The target was a TrkA-N domain-containing protein from Clostridium, possibly just one domain of it. Its site comprised a helical face and a neighbouring acidic loop, and the binder was an antibody Fv, numbered sequentially along each chain. All structures and binding outcomes here were computed, and none came from an assay.

Target sequence: MYNAIIGTGIFTKLLIENFIESNKNIILISNKDDLEKFKNDTSIIKKSLDIKNSKLIRYEILSKNYSKTIIYTDNDMLTLMLAESLKDIDNIYAIFNSKSINKLVTSNCNCLFIDEIFKKYFNEEIL

Starting design: VH: EVQLVESGGGLVQPGGSLRLSCAASGFTFSEYRMHWVRQAPGKGLEWVAAIKADTGNTYYADSVKGRFTISADTSKNTAYLQMNSLRAEDTAVYYCSRLSQPKLLDVWGQGTLVTVSS VL: DIQMTQSPSSLSASVGDRVTITCRASQDIFDLLAWYQQKPGKAPKLLIYSASTLQSGVPSRFSGSRSGTDFTLTISSLQPEDFATYYCQQYFEYPWTFGQGTKVEIK

Computed backbone of the complex, before any changes:
Amino acid sequence: MYNAIIGTGIFTKLLIENFIESNKNIILISNKDDLEKFKNDTSIIKKSLDIKNSKLIRYEILSKNYSKTIIYTDNDMLTLMLAESLKDIDNIYAIFNSKSINKLVTSNCNCLFIDEIFKKYFNEEIL
Amino acid sequence: EVQLVESGGGLVQPGGSLRLSCAASGFTFSEYRMHWVRQAPGKGLEWVAAIKADTGNTYYADSVKGRFTISADTSKNTAYLQMNSLRAEDTAVYYCSRLSQPKLLDVWGQGTLVTVSS
Amino acid sequence: DIQMTQSPSSLSASVGDRVTITCRASQDIFDLLAWYQQKPGKAPKLLIYSASTLQSGVPSRFSGSRSGTDFTLTISSLQPEDFATYYCQQYFEYPWTFGQGTKVEIK
């Protein structure tokens, strides 16, 4: 059974490494230009879809039976749009770069905020 | 054998409350999404509410939002529909159903009648 | 919300007739459409999902098709047990919506 990562961002390679190290199967779904950055990664399946088309992405997730779906892009507004379109679907996780987007989140989602996670870790480990 | 059995329907006055139950057997309740669908006498089907049993996330039709609350007790394999501030237009047979991907609503209960009349 | 417009609202047919029921979605739902059969006093029964996939145990005389946002349920040779009300339903997004139903009656 596959896990899906929708979009790419600065930490996408790290996300992929974590899944592979956990012996999990991955499909990376993004636009063609994003996927070019991963052309040499033979450990994952890549699928080109227009991730700005939230209805198309919603159909992909509804028609396939992914174990977990991770939404992570370099644009928090795009991540938000996709997360809102998928808010009723099981096992959807949204990773945002900044907690400031949280003011716009209208559903109880499995949301992660990179800046908040870093701040908590910094406080616990250094301060 | 997979089964769903509704209960708790009856006659109630406008403004009153009822709690419907949907007892499930023959499957792992926490792995499925449960739905309530209603049908007014002589009318078509209307989706009412859904719950993801594992996360507790809930979804409602606009016609019932704020008045109805769907819930689940995985230890009892039972979904509930708490209906408050009942109106005459809530009079219907209420069915519970299970979402089975990709087969959609493949298992339905027999229905329980709710009559809202003064 | 996605509106499902079903037609006809009723029809009369004889055993052996070919029956066609249509359903139109107000926006693209891809193939995420189901057909249900309901007999008086009974719960709905799933016939078809994903627009054209027969539910297990459903006779092969039932079929479904899609052309864009137009969907069709066909009964190739109507049987006595097929006299019922039929509903389409989209499951692309909440709120899930049903067509208003088509009652198939004995001529």

The target's helix presented Lys55, Leu56, Arg58, Tyr59 and Leu62, and its loop ran from Lys87 to Asp90. Each round modified the template, the best design up to that point.

Round 1, light-chain F30D and F92Y, yielded a binder predicted to grip the target far less firmly than the template. Phe30 in CDR-L1 had rested against the target's Lys55, Leu56 and Tyr59. Phe92 in CDR-L3 had lain against Lys55, Arg58 and Tyr59, its backbone hydrogen-bonding to Arg58. The variant had no reliable pose, perhaps because a carboxylate and an added hydroxyl suited this largely nonpolar packing poorly.

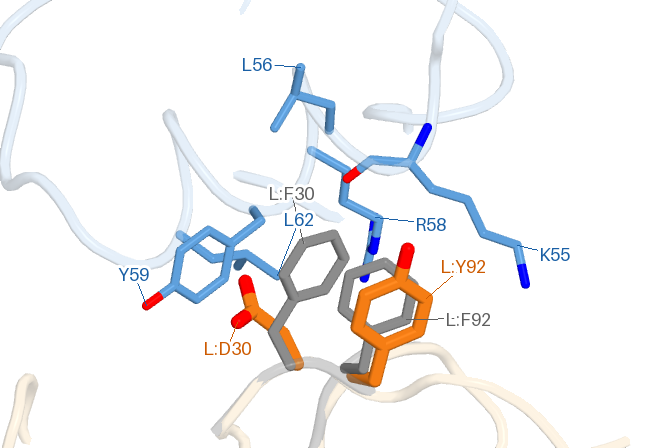
Light-chain F30D and F92Y overlaid on the template's pose near target Lys55, Arg58 and Tyr59, with old side chains gray, new ones orange and target residues blue. Each close-up shows one of several predicted models, with close polar atoms joined by dashes; the text follows the consensus of the predictions, so the two can differ.

Round 2 made light-chain D31A and Y91D, and the template was expected to remain much the better binder. Asp31 had touched and hydrogen-bonded to the target's Tyr59, while Tyr91 had only grazed Leu62. No binding mode could be assigned with confidence. Alanine cannot make that side-chain hydrogen bond, though the new charge at 91 may also have mattered.

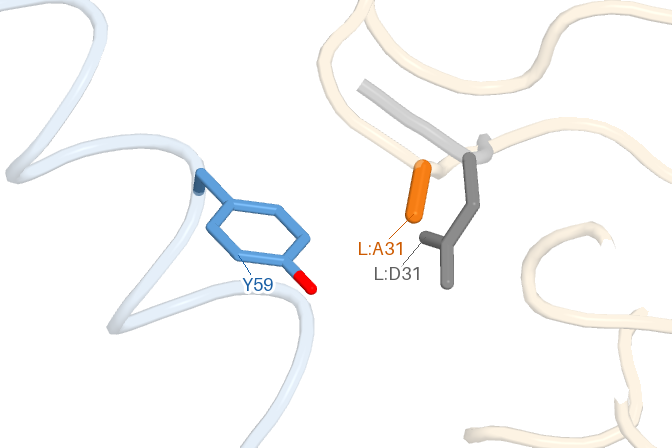
Light-chain D31A beside target Tyr59.

In round 3, after light-chain D28E, D31N, F92L and Y94F, predicted affinity fell sharply from the template's, and the pose became uncertain. Asp28 had made no lasting contact, but Asp31 and Phe92 had both met the target's Tyr59, and Tyr94 had leaned on Asp88. Although each change was fairly conservative, together they removed a charge, a ring and a hydroxyl from contacting residues.

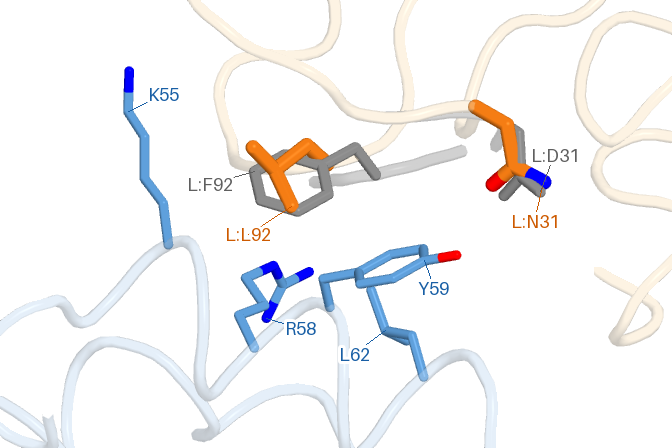
Light-chain F92L and D31N near target Lys55, Arg58, Tyr59 and Leu62.

With light-chain F30R and Y94G in place in round 4, the modelled binder underperformed the template badly and could not be placed reliably. The pair removed one ring from the target's helix and another from its loop. Arginine may also have been repelled by the target's Lys55.

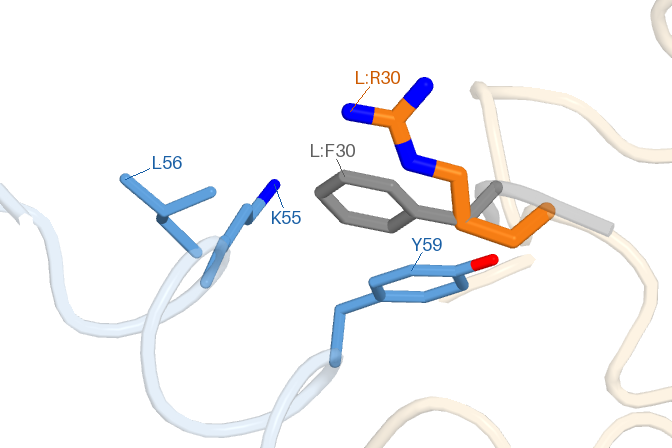
Light-chain F30R near target Lys55, Leu56 and Tyr59.

Round 5, light-chain Q27I, D28Y and E93D, gave a much weaker predicted grip than the template's. Gln27 had hydrogen-bonded to the target's Lys55, which an isoleucine side chain cannot do. Asp28 had had no stable partner, and Glu93 had only brushed Arg58. These few contacts did not readily explain why no dependable pose emerged.

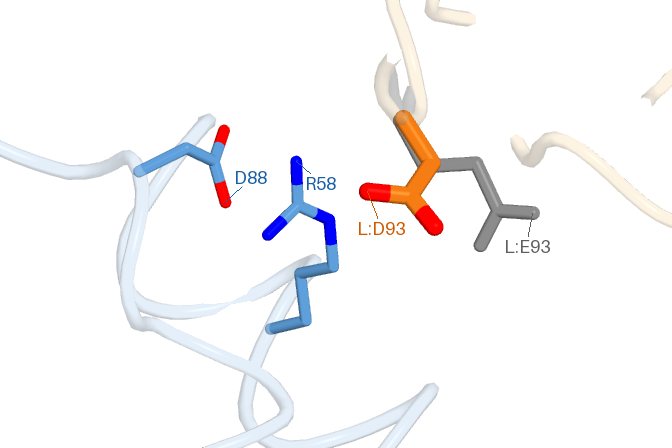
Light-chain E93D overlaid on the template's pose, with target Arg58 and Asp88.

Round 6 made heavy-chain R33K, K52S and K103Q, and the template was predicted to be outperformed. Arg33 and Lys52 had both formed salt bridges with the target's Asp90, and Arg33 had also hydrogen-bonded to the Asp88 backbone. Lys33 now only skimmed those aspartates, while Ser52 hydrogen-bonded to Asp90. In CDR-H3, Gln103 settled against Leu62, where the lysine had made no lasting contact.

Heavy-chain Tyr59 also gained a hydrogen bond to the Asp88 backbone, and Gln101 reached the target's Asn65. The salt bridges thus seemed dispensable, perhaps because exposed ion pairs gain little over their interactions with water. All three substitutions were carried forward.

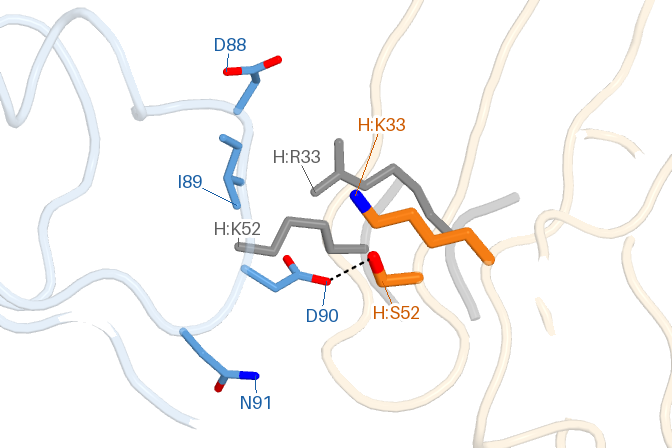
Heavy-chain R33K and K52S near target Asp88 and Asp90.

In round 7, following light-chain L32V and Y91E, computed affinity dropped below the new template's. Leu32 had spanned the target's Tyr59 and Leu62, but the shorter valine reached only Tyr59, and Glu91 lost the tyrosine's faint contact with Leu62. Light-chain Phe92 picked up Leu62 and heavy-chain Lys33 formed a salt bridge with Asp90, while heavy-chain Gln101 left Asn65. Poorer coverage of the hydrophobic patch may have outweighed the gains.

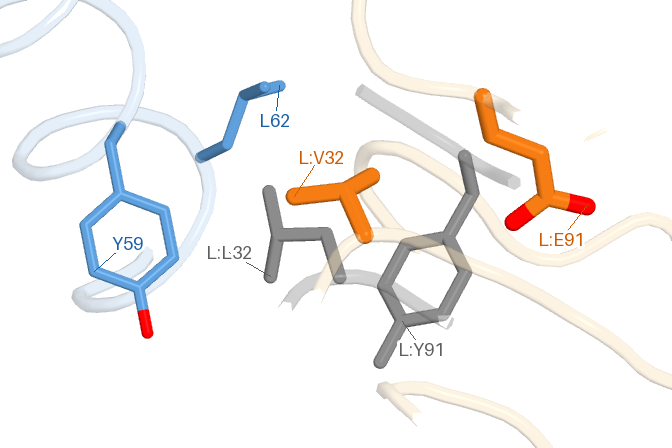
Light-chain L32V and Y91E near target Tyr59 and Leu62.

With heavy-chain Y59S and L99D in round 8, the binder was predicted to outbind the template. Heavy-chain Tyr59 had touched the target's Asp88 and hydrogen-bonded to its backbone, and serine did neither. Position 99 had no persistent contact before or after. Heavy-chain Thr55, however, now sat against Asp90 and hydrogen-bonded to it, while Gln101 lost Asn65. Removing the bulky ring may have let CDR-H2 settle closer to Asp90, though neither change was tried alone. Both entered the template.

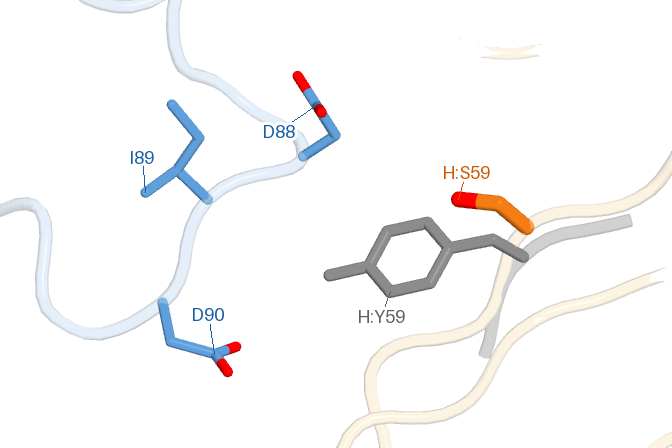
Heavy-chain Y59S near target Asp88, Ile89 and Asp90.

Round 9, light-chain F30E and Y94F, yielded a binder expected to hold the target far more loosely than the template, with no trustworthy pose. Glutamate could in principle have paired with the target's Lys55, but offered little to replace Phe30's packing against Leu56 and Tyr59. Position 94 meanwhile lost its hydroxyl beside Asp88.

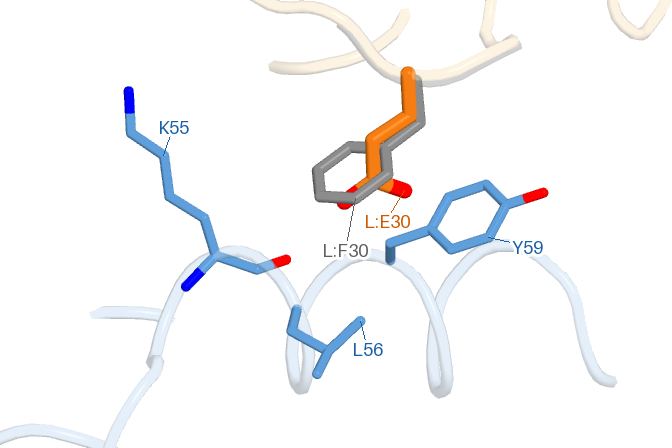
Light-chain F30E overlaid on the template's pose near target Lys55, Leu56 and Tyr59.

Round 10 combined heavy-chain T55D with light-chain L32I and Y94I, and the template stayed the better predicted binder. Ile32 still met the target's Tyr59 and Leu62, and Ile94 still met Asp88. Asp55, though, exchanged threonine's hydrogen bond to Asp90 for a close approach of two negative charges. That repulsion plausibly offset the new hydrogen bonds from heavy-chain Gln103 to Asp88 and a contact between light-chain Phe92 and Leu62.

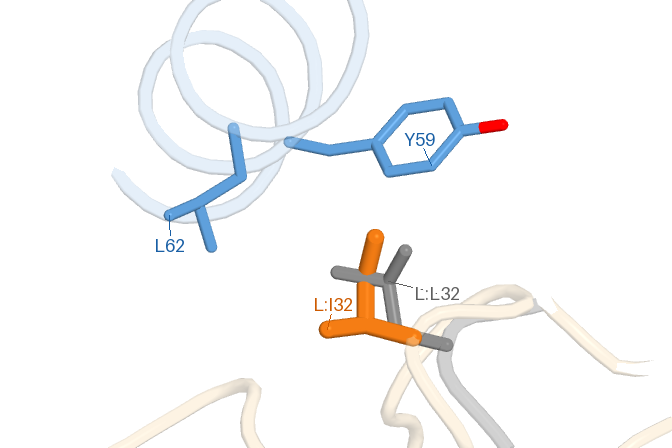
Light-chain L32I beside target Tyr59 and Leu62.

In round 11, after light-chain L32W and Y94K, modelled affinity decreased greatly relative to the template. Trp32 kept the target's Tyr59 and Leu62, and Lys94 added a salt bridge to its contact with Asp88. Light-chain Gln27 and Glu93 gained contacts with Lys55, the latter a salt bridge, and Phe92 reached Leu62. However, light-chain Asp31 lost Tyr59 entirely and Phe30 lost Leu56, suggesting that the large indole had pushed CDR-L1 out of position.

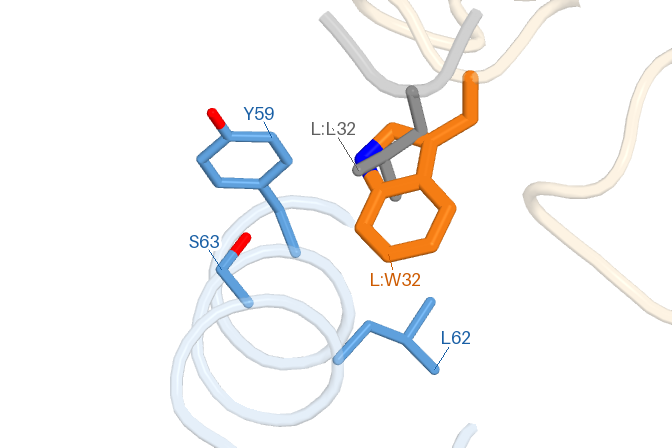
Light-chain L32W near target Tyr59, Leu62 and Ser63.

With heavy-chain Q101F and light-chain F92E in round 12, the binder fell far short of the template in predicted binding, and its placement was unresolved. Gln101 had only grazed the target's Leu62, whereas Phe92 had covered Lys55, Arg58 and Tyr59. Glutamate complemented the two basic residues in charge, but their long aliphatic stems may have been better served by a ring.

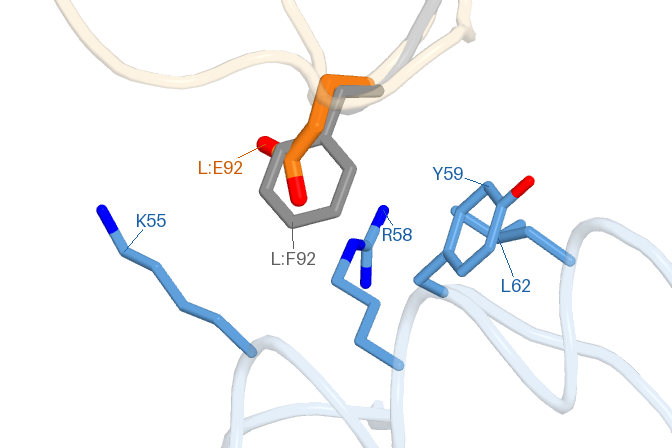
Light-chain F92E overlaid on the template's pose near target Lys55, Arg58 and Tyr59.

Round 13, light-chain F30G and Y94I, produced a far weaker computed grip than the template's and no credible pose. Glycine left no side chain to meet the target's Lys55, Leu56 and Tyr59. Since Ile94 had kept its Asp88 contact in round 10, losing Phe30 was the likelier cause.

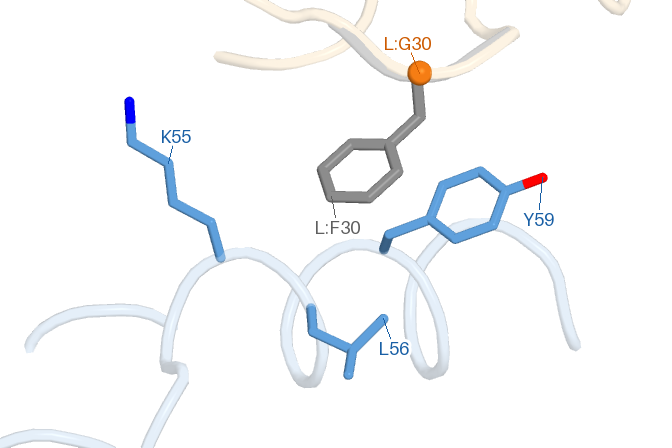
Light-chain F30G overlaid on the template's pose near target Lys55, Leu56 and Tyr59.

Round 14 paired heavy-chain K33Y with light-chain D31H and F92W, leaving the template the better predicted binder by a wide margin. Lys33 had lightly touched the target's Asp88 and Asp90, while Asp31 and Phe92 had both engaged Tyr59. No pose could be trusted. All three replacements were bulkier, so crowding was a possible cause.

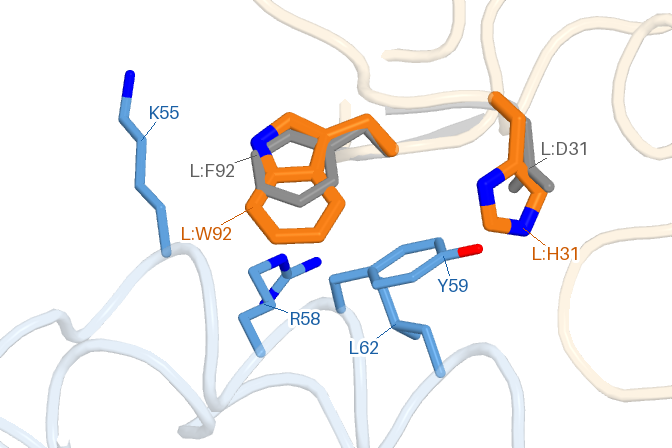
Light-chain F92W and D31H overlaid on the template's pose near target Lys55, Arg58 and Tyr59.

In round 15, following heavy-chain E31D, Y32H and D54S and light-chain Y91V, predicted affinity rose above the template's. Heavy-chain positions 31 and 32 made no stable contact before or after. Ser54 just reached the target's Asp90, where Asp54 had had no lasting contact in the template. Val91 gave up a marginal contact with Leu62, and heavy-chain Gln103 came to rest against that leucine. Removing a negative charge near the acidic loop may have helped, but the contacts did not single out a cause. All four substitutions were kept.

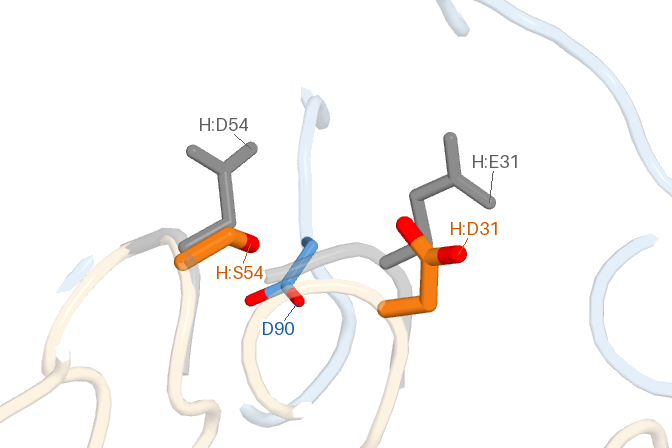
Heavy-chain D54S and E31D, with target Asp90.

The round 15 design was the best overall, with a confidently modelled interface and much stronger predicted binding than the starting design. It carried heavy-chain E31D, Y32H, R33K, K52S, D54S, Y59S, L99D and K103Q, plus light-chain Y91V.

Final design: VH: EVQLVESGGGLVQPGGSLRLSCAASGFTFSDHKMHWVRQAPGKGLEWVAAISASTGNTSYADSVKGRFTISADTSKNTAYLQMNSLRAEDTAVYYCSRDSQPQLLDVWGQGTLVTVSS VL: DIQMTQSPSSLSASVGDRVTITCRASQDIFDLLAWYQQKPGKAPKLLIYSASTLQSGVPSRFSGSRSGTDFTLTISSLQPEDFATYYCQQVFEYPWTFGQGTKVEIK

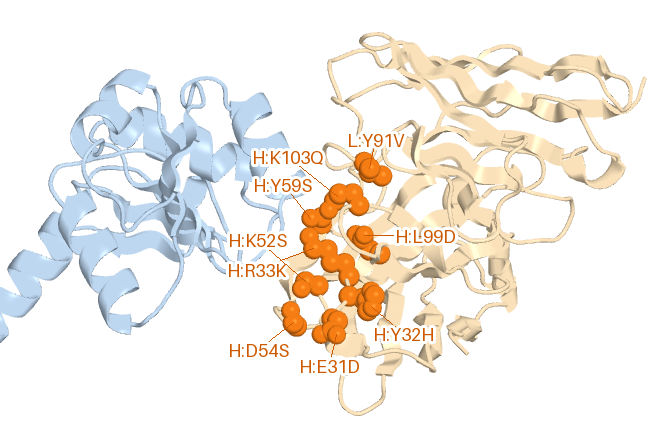
The whole final complex, with the target pale blue, the binder pale orange and side chains that differ from the start as orange spheres.

At the target's helix, the predictions favored light-chain phenylalanines at 30 and 92, Asp31 hydrogen-bonding to Tyr59, and a medium-sized leucine at 32 spanning Tyr59 and Leu62. They also favored keeping light-chain Gln27 by Lys55 and Tyr94 by Asp88. Every variant that altered one of these had weaker predicted binding, though always alongside other substitutions.

At the acidic loop, the predictions favored mostly small, neutral hydrogen-bonding groups on the heavy chain. Ser52 and Thr55 bonded to Asp90, while Asn57 and Lys33 bonded to the Asp88 backbone, and nearby Gln103 helped cover the helix's Leu62. The modelled results argued against carboxylates close to Asp90, extra bulk at light-chain 32, and trading the aromatic rings for charges in pursuit of salt bridges.